Biochemist: The target is a DUF4189 domain-containing protein from Gammaproteobacteria: MQCLPDDPQYNQSAPPRPTGEWIKTWGAIAGSNATGESGAVVGKFSESEAREAALRLCAEGAAKDCKVNLVYRNQCAAVVSSKTDSFFQGAESEEIALDLAMTNCEKLGSPCSVIYSACTDPVFRKY

The starting nanobody, numbered sequentially, is: EVQLVESGGGLVQPGGSLRLSCAASGRTSGPFAMGWFRQAPGKGRELVASIRSVSGRTYYPDSVEGRFTISRDNAKRMVYLQMNSLRAEDTAVYYCAAFTVRRGKIIPDYWGQGTQVTVSS

The predicted pose of the binder on its target:
């Protein structure tokens, strides 16, 4: 009596089938040079969704020249500004992103302020 | 997450020197900066030195600039405060602190228990 499946490991111990997956997410930061208004999002499932959402937030007020300054995925971002310039930085943590952005801003020799930081954490999605 | 233990405090004469040490342990992702605060009797905590973890940039208030130096040894996970030309007004409990980012703010979120520095003739 012999009943063999196509797989020669008939009595094998298979790994558990996953019940869902981790989805890396996107973030974006948009701003207006004319008004100083901005929009920032995290947790989006595509680059285009993140870009559009950040632009929408930036444009909610009076701004008519919003543009995306940074798009990032599965990492953190920071914005540091002087009176005249803004610095956008992605990195593996908020602390690293902030220090890098701050360092770049400080090269200009003028006072710098932290404007924003956030991370695009992955989300678990069940099947 | 981060545990901080200070050492090196003691009694010293005016004009003398001390070196404080801060041993850090815990999670591998590091803070934005490490710093030293002091608190004299009846006063609030005052930042006297900080060093940013990635860039290494330092800050000192005027009251200690030129006399105090913060440094670090990343391999040993140590932060040091070299205190020179000590004055009676430097008498305080000195605390090591770690600055983290919480909700877009940089705050001194972790503290050691402190070490006493007494400057007296």
């Amino acid at each position: 009596m012999q009943c063999l499946p196509d797989d020669p490991q008939y009595n094998q111990s298979a790994p558990p089938r996953p019940t869902g997956e981790w989805i890396k997410t996107w973030g974006a930061i948009a701003g207006s040079n004319a008004t100083g208004e901005s929009g920032a999002v995290v947790g989006k499932f595509s680059e285009s969704e993140a870009r559009e959402a950040a632009l929408r937030l930036c444009a909610e007020g009076a701004a008519k020249d919003c543009k995306v300054n940074l798009v990032y995925r599965n990492q953190c971002a920071a914005v540091v500004s002087s009176k005249t310039d803004s610095f956008f930085q992605g990195a593996e943590s908020e602390e690293i992103a902030l220090d890098l952005a701050m360092t770049n801003c400080e090269k200009l020799g003028s006072p710098c302020s932290v404007i924003y930081s956030a991370c695009t954490d992955p989300v678990f999605r069940k099947y | 997450e981060v545990q901080l233990v200070e050492s090196g405090g003691g009694l010293v004469q005016p004009g003398g020197s001390l070196r404080l040490s801060c041993a850090a342990s815990g999670r591998t992702s590091g803070p934005f900066a490490m710093g030293w605060f002091r608190q004299a009797p009846g006063k609030g905590r005052e930042l006297v030195a900080s060093i940013r973890s990635v860039s290494g940039r330092t800050y000192y208030p005027d009251s200690v600039e030129g006399r105090f130096t913060i440094s670090r040894d990343n391999a040993k996970r140590m932060v040091y405060l070299q205190m020179n030309s000590l004055r009676a007004e430097d008498t305080a409990v000195y605390y090591c602190a770690a600055f983290t980012v919480r909700r877009g703010k940089i705050i001194p979120d972790y503290w050691g228990q402190g070490t006493q520095v007494t400057v007296s003739s």

Structural biologist: Every structure and binding outcome here is a computed prediction, not a measurement.

Biochemist: The first step is I106M, in the binder's CDR3 loop, where Ile106 grazes target Val114. How well does the variant bind?

Structural biologist: Probably far less well, so the starting design stays our reference. No reliable pose emerges, which that faint contact doesn't explain.

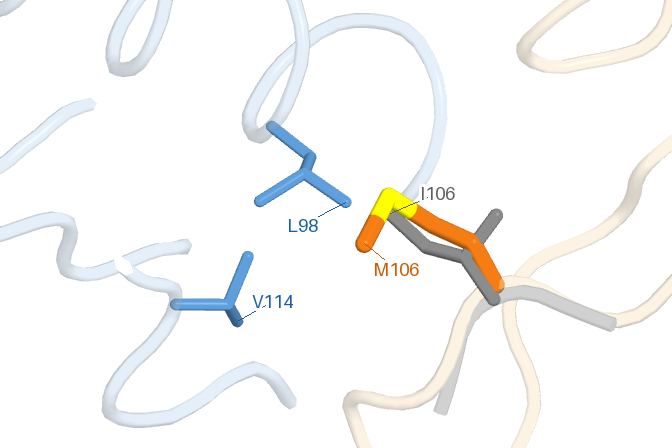
I106M beside target Leu98 and Val114, with the old side chain gray, the new orange and target residues blue. Throughout, dashed lines are the polar contacts of just the one model drawn; the text follows the consensus of the predictions, so the two can differ.

Biochemist: Phe32 in CDR1 rests against target Glu95, Leu98 and Asp99. Val101 in CDR3 meets target Glu94, Glu95 and Leu98, with a backbone hydrogen bond to Glu95. Up, down or flat after F32G+V101I?

Structural biologist: Predicted binding is sharply down, with no convincing placement. Losing the aromatic ring may remove important packing, but either change could be responsible.

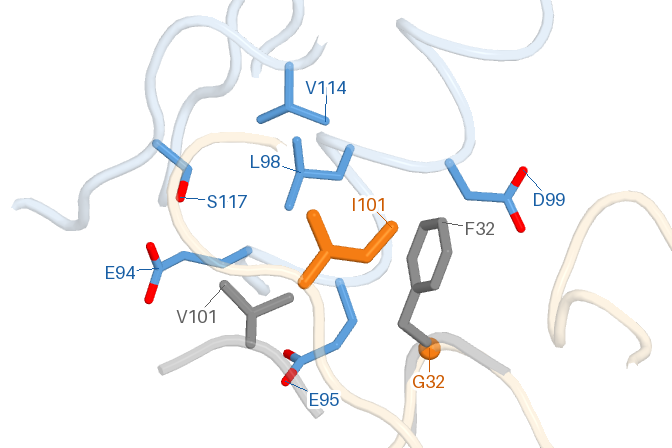
F32G+V101I overlaid on the earlier pose, near target Glu94, Glu95, Leu98 and Asp99.

Biochemist: Val54 in CDR2 touches target Ile96 and Asp99, with a backbone hydrogen bond to the latter. Does V54Y bind more tightly than the reference?

Structural biologist: Yes, in the prediction, and it becomes the reference. Tyr54 also reaches target Leu100, so its ring probably covers more hydrophobic surface. Binder Arg57 gains contact with target Thr103, though the backbone bonds from binder positions 54 and 101 drop out.

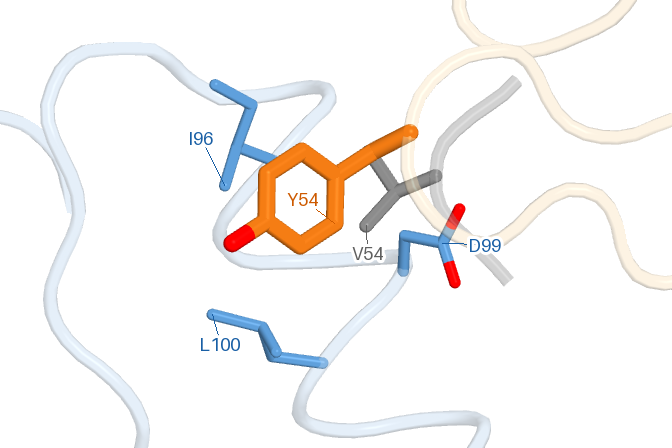
V54Y with target Ile96, Asp99 and Leu100.

Biochemist: Arg57 in CDR2 lies against target Thr103 and forms a salt bridge with Glu106. Is R57K beneficial?

Structural biologist: No, it is predicted to be inconsequential, so arginine stays. Lysine keeps the salt bridge, suggesting that charge matters most here. Its Thr103 contact goes, as does binder Arg52's contact with target Met102.

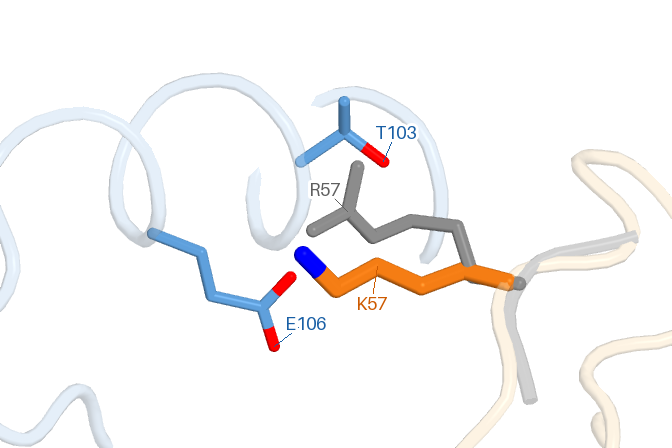
R57K with target Thr103 and Glu106.

Biochemist: Pro31 in CDR1 brushes target Glu95, while Arg103 in CDR3 has no consistent partner. What is the expected effect of P31L+R103G?

Structural biologist: It is expected to enhance binding, and both changes join the reference. Leu31 still only brushes Glu95, Gly103 finds no steady partner, and binder Arg52 loses target Met102, so the contacts don't explain the gain.

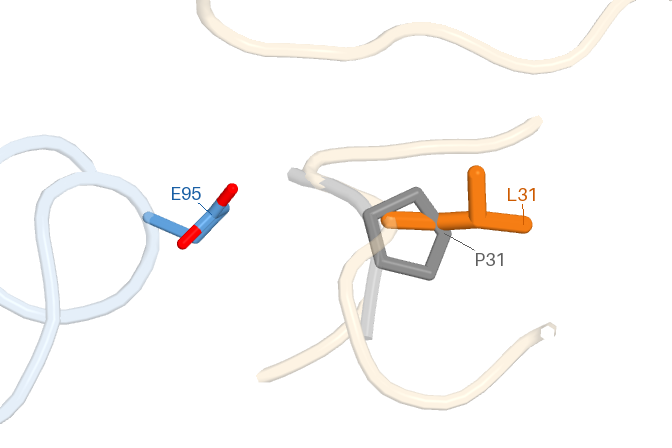
P31L beside target Glu95.

Biochemist: Binder Tyr54 now touches target Ile96, Asp99 and Leu100, with the backbone bond to Asp99 present again. True or false: Y54V strengthens binding.

Structural biologist: False; predicted binding weakens. Valine loses Leu100 and the backbone bond, supporting the idea that tyrosine's reach helps.

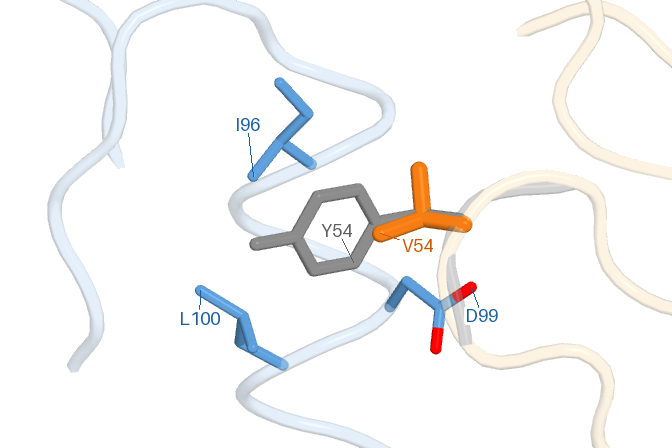
Y54V with target Ile96, Asp99 and Leu100.

Biochemist: Binder Ile106 still only grazes target Val114. How well does the nanobody bind after I106L?

Structural biologist: Probably about as well as before, so the reference stands. Leucine settles against target Leu98 and Val114, while binder Tyr54 loses its backbone bond, perhaps offsetting the added packing.

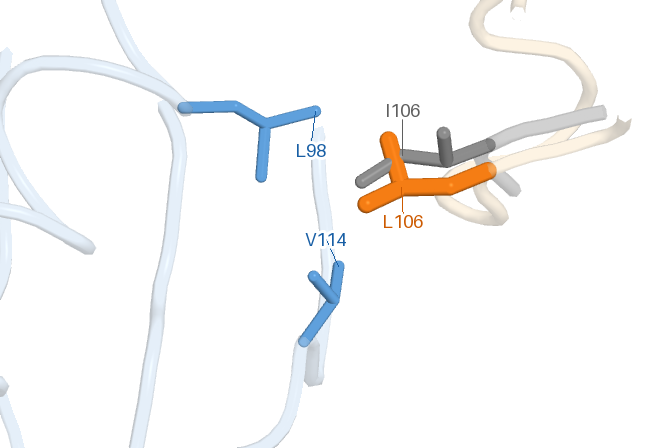
I106L with target Leu98 and Val114.

Biochemist: Y54W+G104K changes the tyrosine over target Ile96, Asp99 and Leu100, and a CDR3 glycine skimming target Glu94, Val114 and Ser117. Up, down or flat?

Structural biologist: Far down in the prediction, without a dependable pose. Tryptophan may be too bulky, or the loop may need glycine's small size and flexibility.

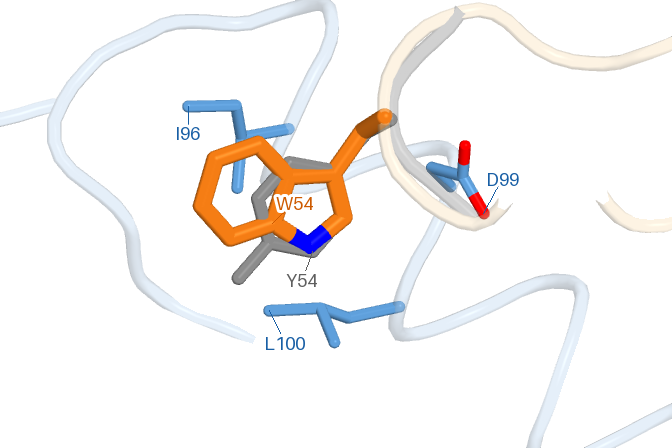
Y54W with target Ile96, Asp99 and Leu100.

Biochemist: F32I+G104A replaces that same glycine and the ring against target Glu95, Leu98 and Asp99. Does it bind more tightly?

Structural biologist: No, modelled binding is much weaker, and the placement is uncertain. Branched isoleucine may fit poorly where a flat ring lies, or even alanine may crowd the loop.

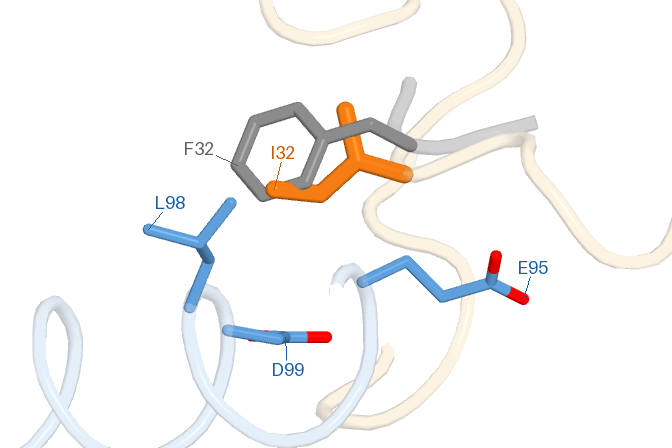
F32I with target Glu95, Leu98 and Asp99.

Biochemist: Can R57Y be considered beneficial, given that binder Arg57 touches target Thr103 and pairs with Glu106?

Structural biologist: No, it is predicted to be detrimental. Tyrosine leans on Glu106 but cannot form a salt bridge. Since lysine is tolerated, the missing positive charge is the likely cause.

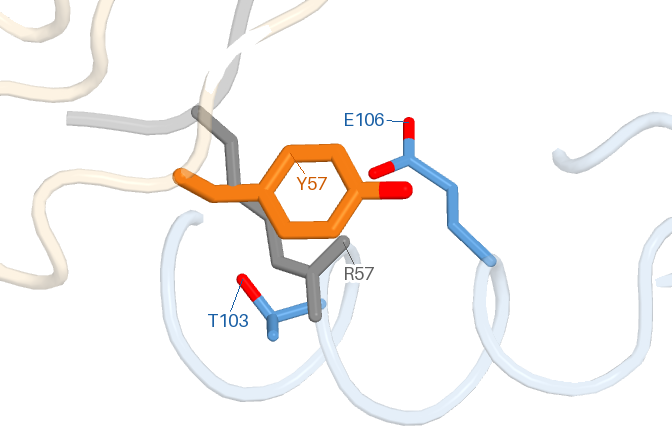
R57Y with target Thr103 and Glu106.

Biochemist: Binder Phe32 covers target Glu95, Leu98 and Asp99, and Ser55 in CDR2 hydrogen-bonds to that aspartate through backbone and side chain. What should I expect from F32M+S55T?

Structural biologist: Expect greatly diminished binding, with no trustworthy pose. Methionine lacks the rigid ring, and threonine's methyl could disturb the hydrogen bonds; this step cannot separate the two.

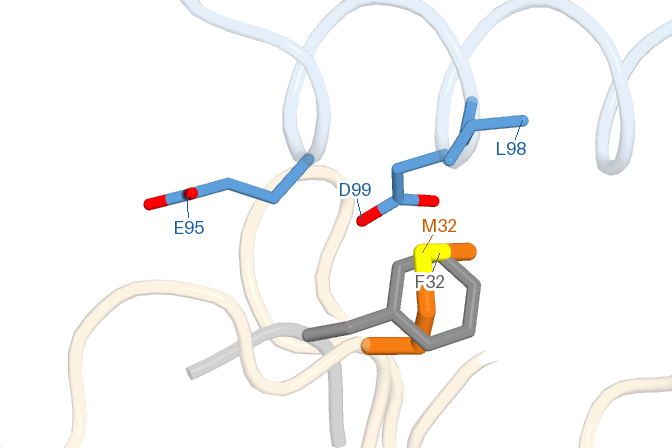
F32M with target Glu95, Leu98 and Asp99.

Biochemist: Arg52 in CDR2 forms salt bridges with target Asp99 and Glu106 and hydrogen-bonds to Thr103, while binder Ile106 skims target Val114. True or false: R52H+I106V strengthens binding.

Structural biologist: False; computed binding is far weaker, and no clear arrangement emerges. Histidine, shorter and mostly neutral, probably cannot span both acids, though the valine may contribute.

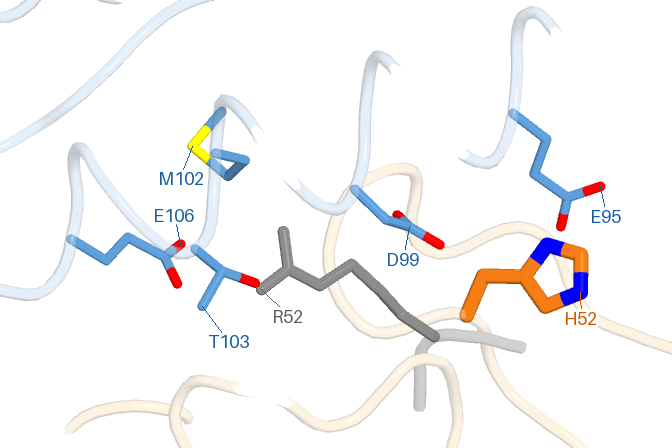
R52H with target Asp99, Met102, Thr103 and Glu106.

Biochemist: Binder Ser55 bonds to target Asp99, and binder Arg57 engages target Thr103 and Glu106. How well does S55P+R57I bind?

Structural biologist: Probably far less well, and its position is unresolved. Proline lacks both the hydroxyl and the backbone NH, and isoleucine has no charge, so both acids may lose partners.

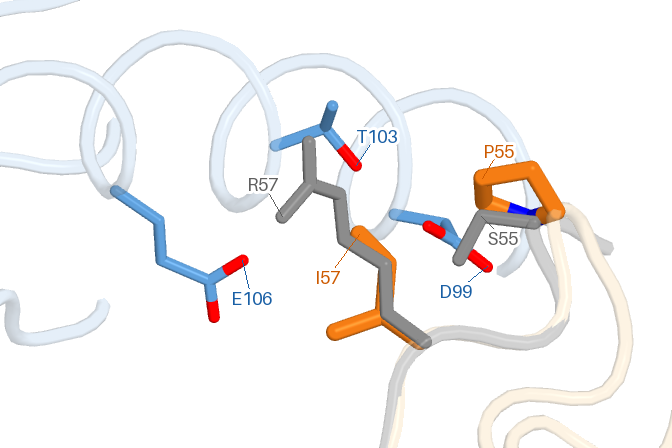
S55P+R57I overlaid on the earlier pose, near target Asp99, Thr103 and Glu106.

Biochemist: Ser53 in CDR2 just reaches target Asp99, while binder Val101 sits against target Glu94, Glu95 and Leu98. Up, down or flat after S53N+V101T?

Structural biologist: Steeply down, as modelled. Asn53 remains peripheral, and Thr101 keeps only Leu98. Binder Phe32 loses target Glu95, although binder Ile106 closes on target Val114. A polar replacement for valine may loosen this patch, but its effect isn't isolated.

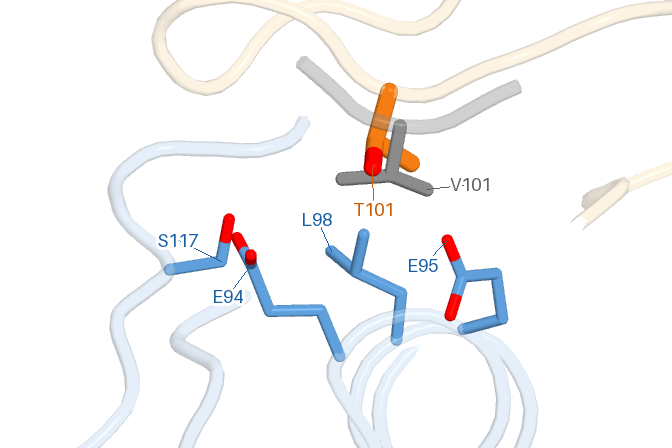
V101T with target Glu94, Glu95, Leu98 and Ser117.

Biochemist: Y54R puts a positive charge where tyrosine meets target Ile96, Asp99 and Leu100. Is binding tighter than the reference's?

Structural biologist: No, it is predicted to be much weaker. Arginine misses Leu100, and target Asp99 loses its hydrogen bonds with binder Ser55 and packing with Arg52. That disruption apparently outweighs new backbone bonds from CDR3 to target Glu94 and Glu95, and binder Arg57's added packing against target Glu106.

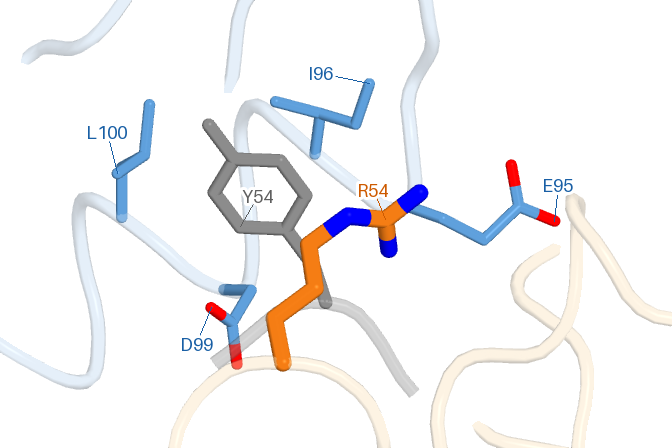
Y54R with target Glu95, Ile96, Asp99 and Leu100.

Biochemist: S55K+V101H replaces the serine bonded to target Asp99 and the valine against target Glu94, Glu95 and Leu98. Is that beneficial?

Structural biologist: No, the prediction is strongly unfavorable, with no credible pose. Both replacements are larger, and either might overfill a close-fitting site.

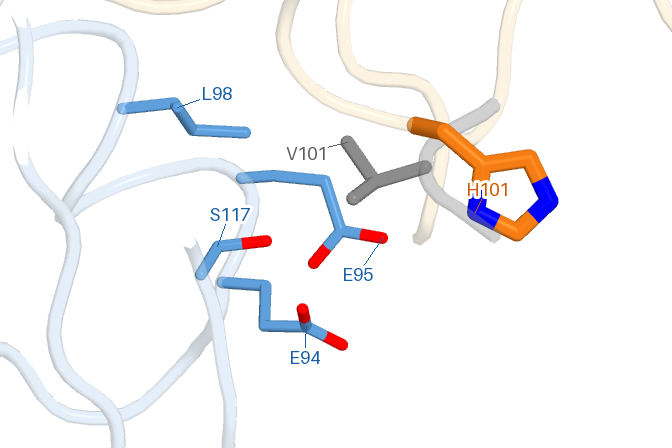
V101H overlaid on the earlier pose, near target Glu94, Glu95, Leu98 and Ser117.

Biochemist: Binder Arg52 links target Asp99, Thr103 and Glu106. Briefly, what is the expected effect of R52K?

Structural biologist: It is expected to diminish binding severely, leaving no reliable placement. Charge alone seems insufficient: lysine probably cannot match the reach and multiple hydrogen bonds of arginine's guanidinium group.

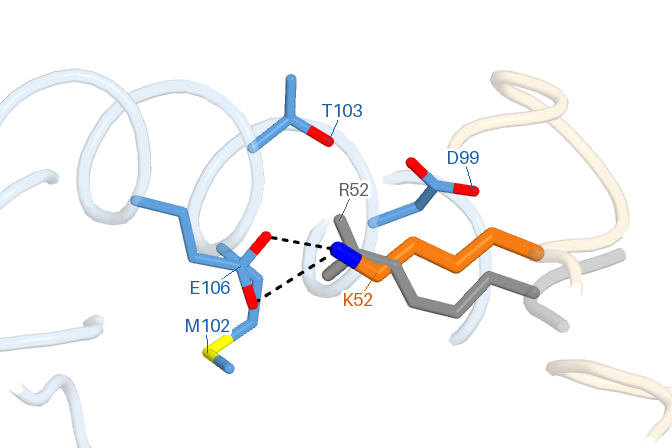
R52K with target Asp99, Met102, Thr103 and Glu106.

Biochemist: In CDR3, Phe99 makes no lasting target contact, and Ile106 grazes target Val114. True or false: F99I+I106L strengthens binding.

Structural biologist: True, predicted binding improves, and both changes are kept. Leu106 nestles against Val114, while Ile99 has no steady partner. Since I106L alone is neutral, F99I seems to matter, alone or with it, perhaps by reshaping the loop.

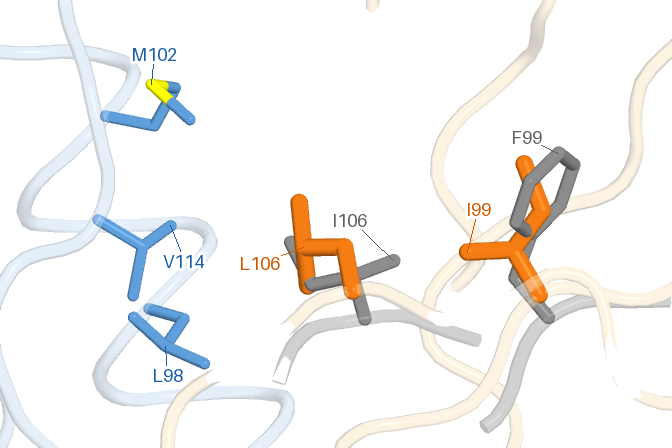
F99I+I106L with target Leu98, Met102 and Val114.

Biochemist: Which design is best overall?

Structural biologist: The one carrying P31L+V54Y+F99I+R103G+I106L. It is predicted to bind far better than the start, with moderate confidence in its interface: EVQLVESGGGLVQPGGSLRLSCAASGRTSGLFAMGWFRQAPGKGRELVASIRSYSGRTYYPDSVEGRFTISRDNAKRMVYLQMNSLRAEDTAVYYCAAITVRGGKLIPDYWGQGTQVTVSS

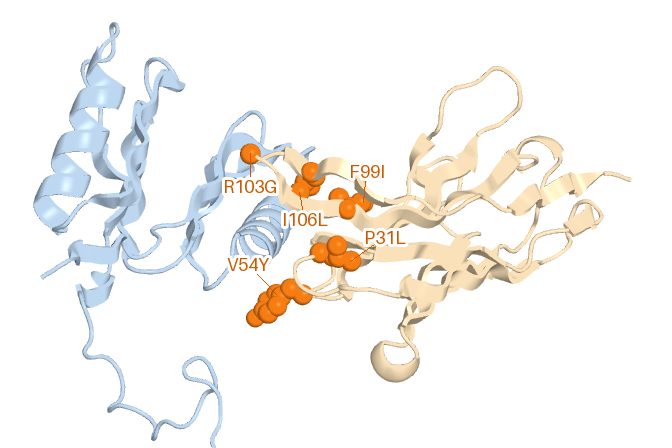
The final complex, with the target pale blue, the binder pale orange and changed side chains as orange spheres.

Biochemist: What does this target want from a binder?

Structural biologist: The predictions favor precise polar partners for its acidic helix. Binder position 52 wants arginine, spanning target Asp99, Thr103 and Glu106. Binder position 57 wants a positive charge, arginine or lysine, beside that glutamate. Binder Ser55 supplies hydrogen bonds to target Asp99.

Around these, they favor hydrophobic packing: binder Tyr54 over target Ile96 and Leu100, binder Phe32 and Val101 around target Leu98, and binder Leu106, accompanied by Ile99, against target Val114. The case for Phe32, Ser55 and Val101 is less certain, since they change only in pairs.

In the binder, the predictions argue against lysine at 52, arginine at 54, tyrosine at 57, methionine at 106 and, tentatively, anything larger than glycine at 104. Even on this acidic surface, a positive charge appears useful only where its geometry fits.